User: An arginine on a target strand, flanked by a glycine-rich loop, marks this site on a DUF1697 domain-containing protein from Flavobacteriaceae. The binder is a 63-residue minibinder.

Target: MPHKKYVGSYKFLQMEKYVAFLRGINVGGHHKVPMKDLKVVFEDTGFKSVVTILNSGNILFEADQMPNESKISERLSAAFGFSIPVWVRTLKALETYSKSKPFEQVTNSNDTRLYVSFLRKKQNESLSLPWKSEDGSFIILQQIENCLFSVLDLSKSKTTKAMEIIEKFYQKDVTTRNWKTIQRIMKKASQKK

Starting binder: MRPEHAELRRRVEAQQREVDRLVQEVQIAAEDEDISQDESEELLDALFAAYDELEALKDRLSQ

Backbone model:
């Protein structure tokens, strides 16, 4: 005995906010993707309220069901002519991570870099956390769902150490952002206009 | 087919992974408001050098 009927309006009432993270666009004069064209591809896919944040491949959008990362990647790769790997998270998940204060134990300084690394859904590897580099400069603090939270101390290390370690573990099946970028996205999503 | 081509293919694959890692580094750095100009330039120089090496390896493989 159904108490509601499926109509197109029901799907629109269930719109949810998502963020897509693209890897490897607009870097060093290579793999040029204009933000206007990126927005058009997302809109043509059927996504709503599309907003790009920075030119590095952070896209806030709305959809009525969880997007398929591989299908978005295939569509973008076809449109721009090179492989564009994609990770998708709900905005709600990012807000939940922020509220859990994943970096609360970290002593911040100008030499501190805070990262979030997005894994593929099926790659819940059993890395023992927290994981510390030998010199203590890089720590993978915790994993929440399919996201790693890590900190780099630049007073003890080069900038490159974080991705050298993360991608040694996860290779191409990861993409990483500064935590400040995630905060920027959440601020944009809450904007009153 | 040829043993020397198998090693060159392995080197191309390894160099491609190095390029991909440096691309991620540059992408992250571009969003970092606190990155110094020297750090930014060092990363870009490393990326361009890695691209040059990749192209050189690919050229050898095509010969």
């Amino acid at each position: 005995m159904p108490h509601k009927k499926y109509v197109g309006s029901y799907k629109f009432l269930q719109m949810e906010k998502y963020v897509a993270f693209l890897r490897g666009i607009n870097v060093g004069g290579h793999h040029k993707v204009p933000m206007k064209d990126l927005k058009v591809v997302f809109e043509d896919t059927g996504f709503k309220s599309v907003v790009t944040i920075l030119n590095s491949g952070n896209i806030l959008f709305e959809a009525d069901q969880m997007p398929n990362e591989s299908k978005i990647s295939e569509r973008l790769s076809a449109a721009f002519g090179f492989s564009i790997p994609v990770w998708v998270r709900t905005l709600k998940a990012l807000e939940t991570y922020s509220k859990s204060k994943p970096f609360e134990q970290v002593t911040n300084s100008n030499d501190t870099r805070l990262y979030v690394s997005f894994l593929r859904k099926k790659q819940n590897e059993s890395l023992s956390l927290p994981w510390k580099s030998e010199d203590g400069s890089f720590i993978i603090l915790q994993q929440i769902e399919n996201c790693l939270f890590s900190v780099l101390d630049l007073s003890k290390s080069k900038t490159t150490k974080a991705m050298e370690i993360i991608e040694k573990f996860y290779q191409k099946d990861v993409t990483t952002r500064n935590w400040k970028t995630i905060q920027r996205i959440m601020k944009k999503a809450s904007q009153k206009k | 087919m040829r043993p020397e081509h198998a090693e060159l293919r392995r080197r191309v694959e390894a160099q491609q992974r190095e390029v991909d890692r440096l691309v991620q580094e540059v992408q992250i750095a571009a969003e970092d408001e606190d990155i110094s100009q020297d750090e930014s330039e060092e990363l870009l120089d490393a990326l361009f050098a890695a691209y040059d090496e990749l192209e050189a390896l690919k050229d050898r493989l095509s010969q």

How do they meet?

Advisor: All structures and binding outcomes here are computed, not measured. The binder's first helix lies across that arginine, R23, and its neighbours. An acidic binder loop faces target R113, K180 and R184, and the second helix touches the site's edges. Each design is compared with the best so far, the parent sequence.

User: Binder E39, in the second helix, hydrogen-bonds to target T159. Does E39L damage binding?

Advisor: It doesn't; predicted binding improves. Leucine gives up the hydrogen bond and rests against target L154, so a nonpolar contact probably suits this spot. E39L is carried forward.

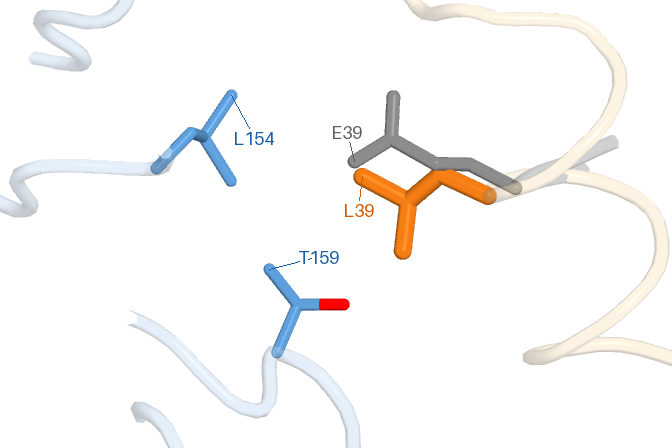
E39L beside target L154 and T159, with the old side chain gray, the new one orange and target residues blue. In every panel, a dashed line is a polar contact in that particular model; a bond that most other predictions lack is treated as absent in the text.

User: First-helix V23 sits against target G24 and V27, and binder loop residue I35 grazes target R113. Does V23W+I35A gain or lose affinity?

Advisor: It loses predicted affinity. Tryptophan also reaches target I25, H30 and H31, while alanine still grazes R113. Hydrogen bonds from binder Q27 to target S56 and from binder E31 to target T181 disappear. The bulk may shift the helix, though either change could be responsible.

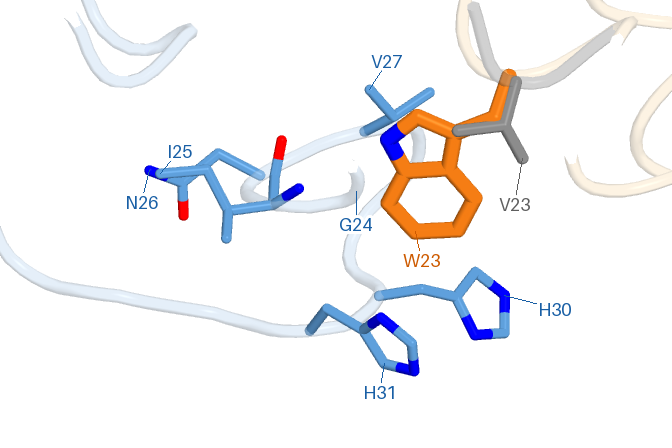
V23W with target G24, I25, V27, H30 and H31.

User: First-helix R21 lies against target E164 and E167, and binder loop residue E33 forms a salt bridge with target R184. Does R21W+E33Y outperform the parent sequence?

Advisor: No, it is predicted to underperform badly, with no reliable bound arrangement. Both changes remove charges that complement the target, a plausible cause.

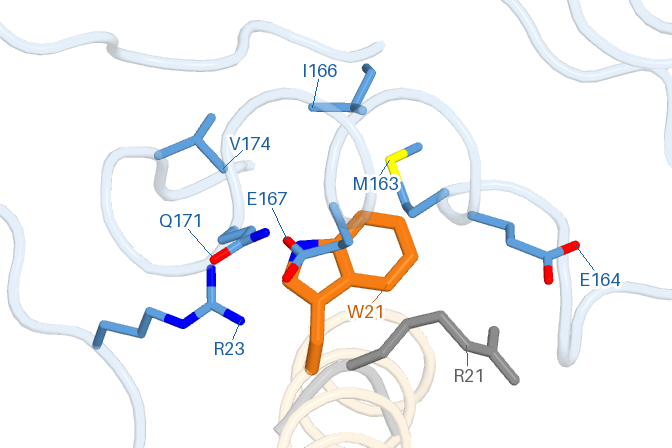
R21W, overlaid on the parent's pose, near target M163, E164 and E167.

User: Might R21H+E33R, replacing the same two residues, bind more poorly?

Advisor: Yes, far poorer binding is expected, and the binder's placement is uncertain. Histidine is mostly neutral, and arginine would put like charge beside target R184, but their effects cannot be separated.

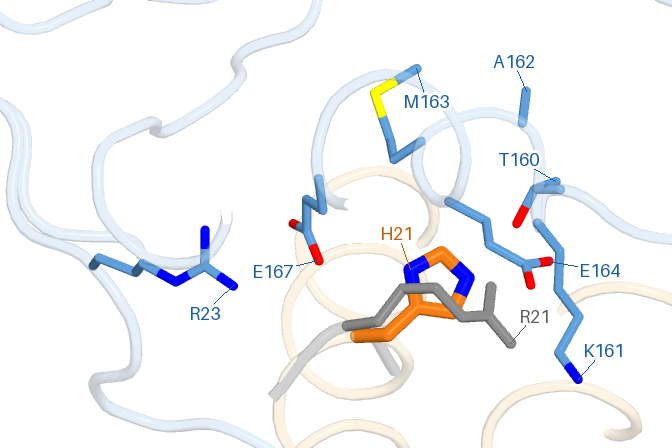
R21H near target M163, E164 and E167.

User: Binder V23 touches target G24 and V27, while binder Q24 hydrogen-bonds to target T175 and the T176 backbone. What does V23I+Q24L do to affinity?

Advisor: It sharply reduces predicted affinity, leaving no trustworthy pose. Leucine cannot make glutamine's hydrogen bonds, and isoleucine needs more room than valine. Either might matter.

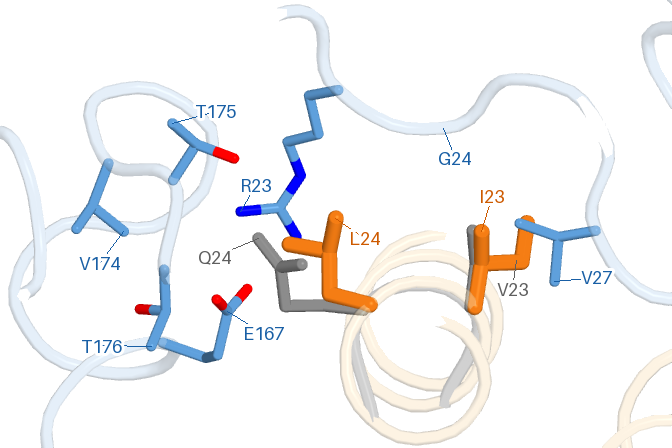
V23I+Q24L, overlaid on the parent's pose, with target G24, V27, T175 and T176.

User: Second-helix E53 has no lasting contact with the target. How does E53R compare with the parent sequence?

Advisor: It is predicted to match it. Arginine finds no steady partner either, which probably explains why reversing the charge matters little. The change is not kept.

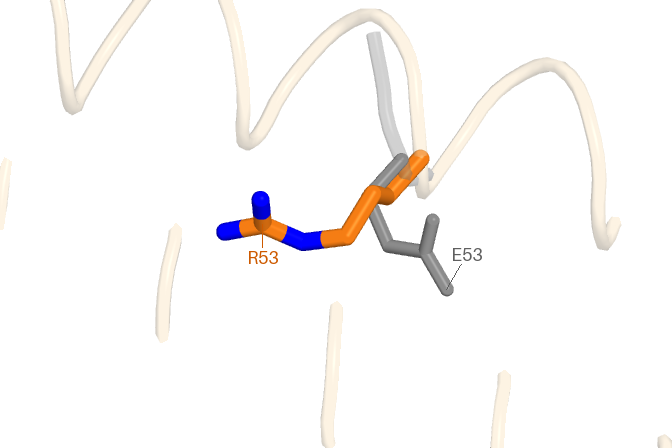
E53R, with no target residue near enough to draw.

User: Assess whether E33H, at the binder's salt bridge to target R184, damages binding.

Advisor: It does; modelled binding suffers. Histidine makes no persistent contact, suggesting that the salt bridge is useful. Its loss may also have contributed to both earlier results involving this position.

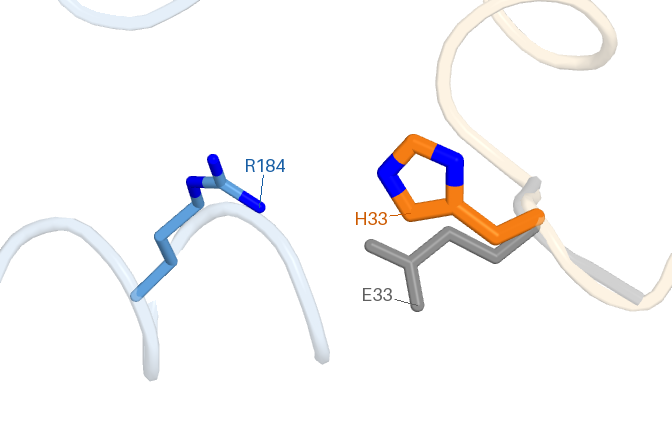
E33H beside target R184.

User: First-helix E25 only brushes target T160, K161 and M163. Does E25K gain or lose affinity?

Advisor: It loses affinity in the prediction. Lysine hydrogen-bonds to target T160 and forms a salt bridge with target E164, so the contacts don't explain the loss.

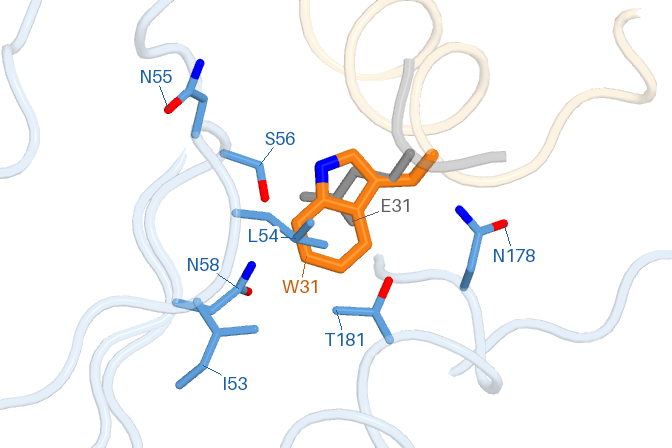
E25K with target T160, K161, M163 and E164.

User: First-helix E31 touches target L54 and hydrogen-bonds to S56, N58 and T181, while binder L39 meets target L154. Does E31W+L39P outperform the parent sequence?

Advisor: No, computed binding is far worse, and no dependable complex emerges. Tryptophan may crowd a polar pocket, and proline may disturb the second helix. Neither change is tested alone.

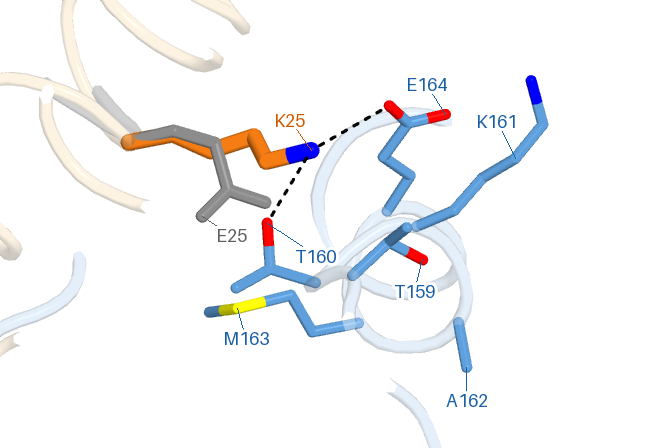
E31W, overlaid on the parent's pose, with target L54, S56, N58 and T181.

User: Binder E25 skims target T160, K161 and M163, and binder E31 bonds to target S56, N58 and T181. Might E25F+E31D bind more poorly?

Advisor: No, better binding is expected. Phenylalanine lies against target M163 and E164, while the shorter aspartate keeps only the contact with target L54 and the hydrogen bond to S56. Covering methionine with an aromatic ring may help, but the credit belongs to the pair. Both join the parent sequence.

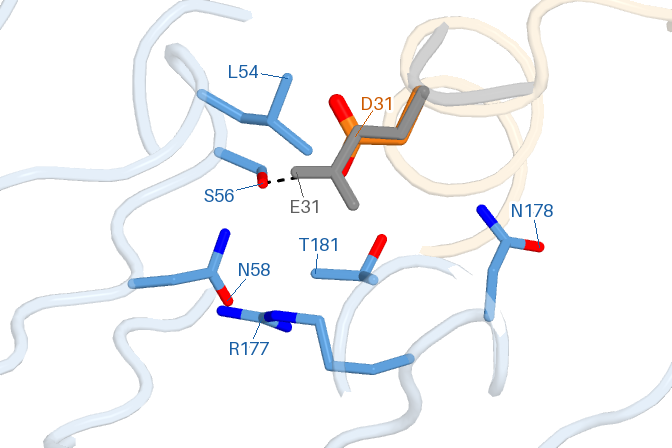
E31D with target L54, S56, N58 and T181.

User: Binder Q24 now hydrogen-bonds to target R23, T175 and the T176 backbone. What does Q24S do to affinity?

Advisor: It leaves predicted affinity about the same. Serine bonds to target E167 instead, perhaps offsetting the lost contacts. The parent sequence keeps glutamine.

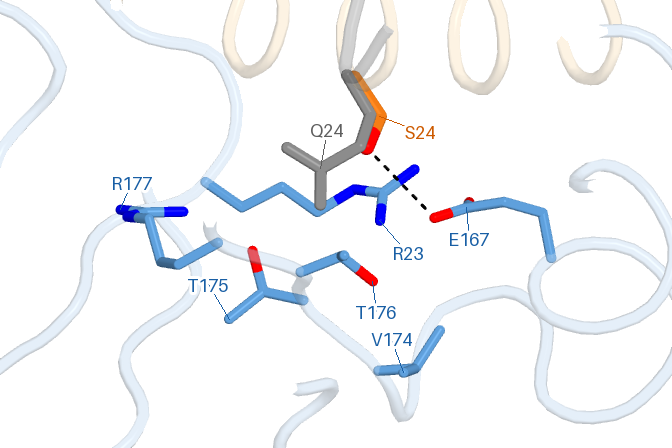
Q24S with target R23, E167, T175 and T176.

User: Binder D31 touches target L54 and bonds to S56. Evaluate D31S against the parent sequence.

Advisor: It is predicted to underperform by a wide margin. Serine trades those contacts for a hydrogen bond to target N178. Since glutamate and aspartate both fit, the pocket seems to prefer a carboxylate.

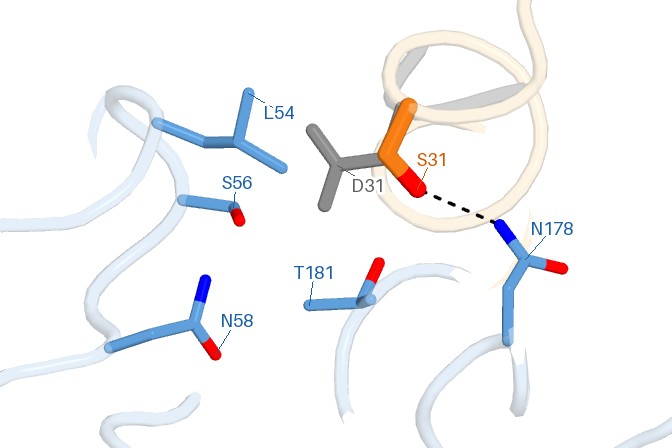
D31S with target L54, S56 and N178.

User: First-helix V26 rests on target V27. Does V26I damage binding?

Advisor: It does; predicted binding weakens. Isoleucine still meets V27, but binder F48 loses contact with target G28, and binder Q24 no longer nestles against target T176. The extra methyl group may nudge the binder out of place.

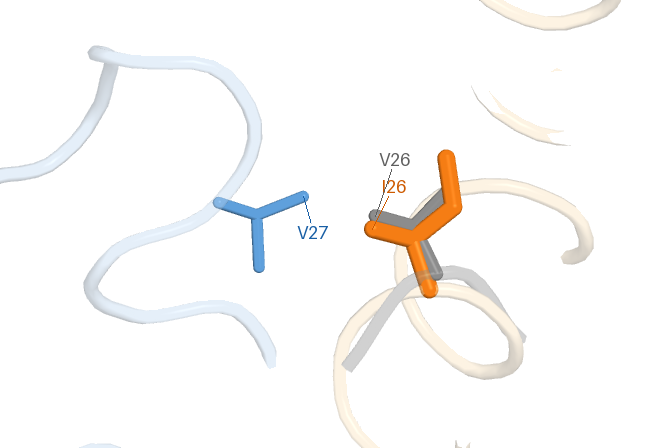
V26I beside target V27.

User: Binder V23 fits against target G24 and V27. Does V23I alone gain or lose affinity?

Advisor: It loses a great deal of predicted affinity. The binder adopts a different pose, with isoleucine on target V27 and G28. Space beside this loop appears tight, which fits the tryptophan result and could account for V23I+Q24L without implicating leucine.

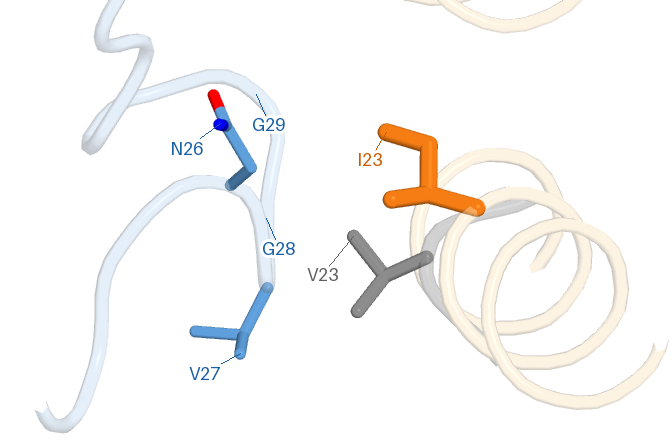
V23I, with the parent overlaid on the new pose, near target N26, V27, G28 and G29.

User: Binder L22, in the first helix, has no stable target contact. Does L22R outperform the parent sequence?

Advisor: Yes, it does in the prediction. Arginine reaches target E164 and forms a salt bridge, probably adding attraction from a previously idle position. L22R is kept.

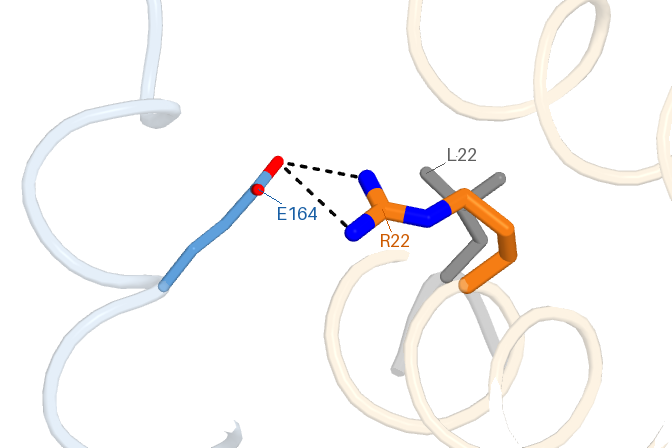
L22R beside target E164.

User: Binder loop residue D32 lies against target R113 in a salt bridge. Might D32Y bind more poorly?

Advisor: Yes, much poorer binding is expected. Tyrosine hydrogen-bonds to target R113 and touches N178 and K180, but the charge pair is gone. Binder Q24 also loses its bond to target R23, and binder Q27 exchanges backbone bonds to target L22 and G24 for one to I25. The added surface apparently cannot compensate.

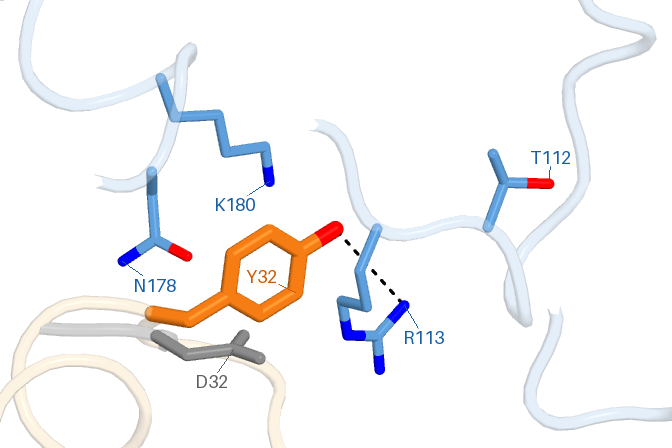
D32Y with target R113, N178 and K180.

User: First-helix D20 hydrogen-bonds through its backbone to target R23. What does D20S do to affinity?

Advisor: It greatly reduces predicted affinity, and the binder has no convincing placement. Serine has the same backbone, so that bond alone doesn't explain it. Negative charge near R23 may matter.

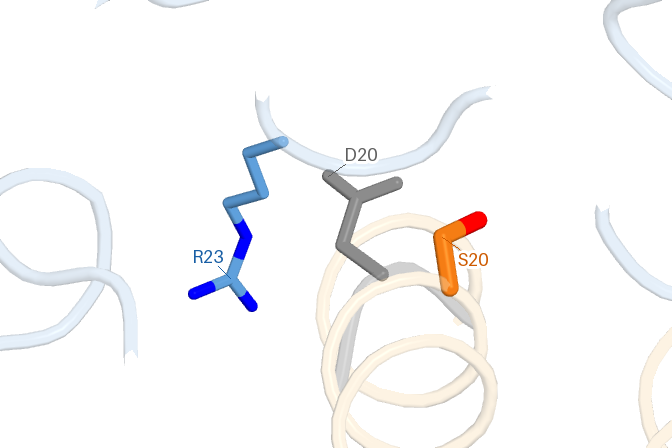
D20S, overlaid on the parent's pose, beside target R23.

User: Which design is best overall, and what does this target want?

Advisor: The best carries L22R+E25F+E31D+L39 in place of E39, that is, L22R+E25F+E31D+E39L. It is predicted to bind far better than the start, with a confidently modelled interface.

Final binder: MRPEHAELRRRVEAQQREVDRRVQFVQIAADDEDISQDLSEELLDALFAAYDELEALKDRLSQ

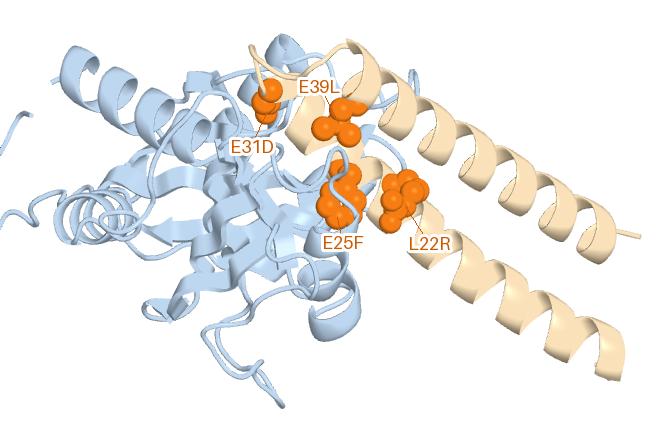
The final complex, with the target pale blue, the binder pale orange and the changed side chains as orange spheres.

The predictions favor an interface carried by the binder's first helix and loop. Valines at 23 and 26 fit the target's glycine-rich loop, binder Q27 bonds to the target backbone, and binder I28 sits against target Y115 and T176. Position 31 suits an acid facing target S56, while position 24 accepts glutamine or serine. Binder D20 is favored near target R23, as are acids at 32, 33 and 34 opposite target R113, R184 and K180, respectively.

Around that core, the predictions favor leucine at 39 against target L154, arginine at 22 toward target E164 and, together with aspartate at 31, phenylalanine at 25 over target M163. They argue against enlarging either valine, placing lysine at 25, or giving up the acids at 20, 31, 32 and 33, even when the replacement makes new contacts.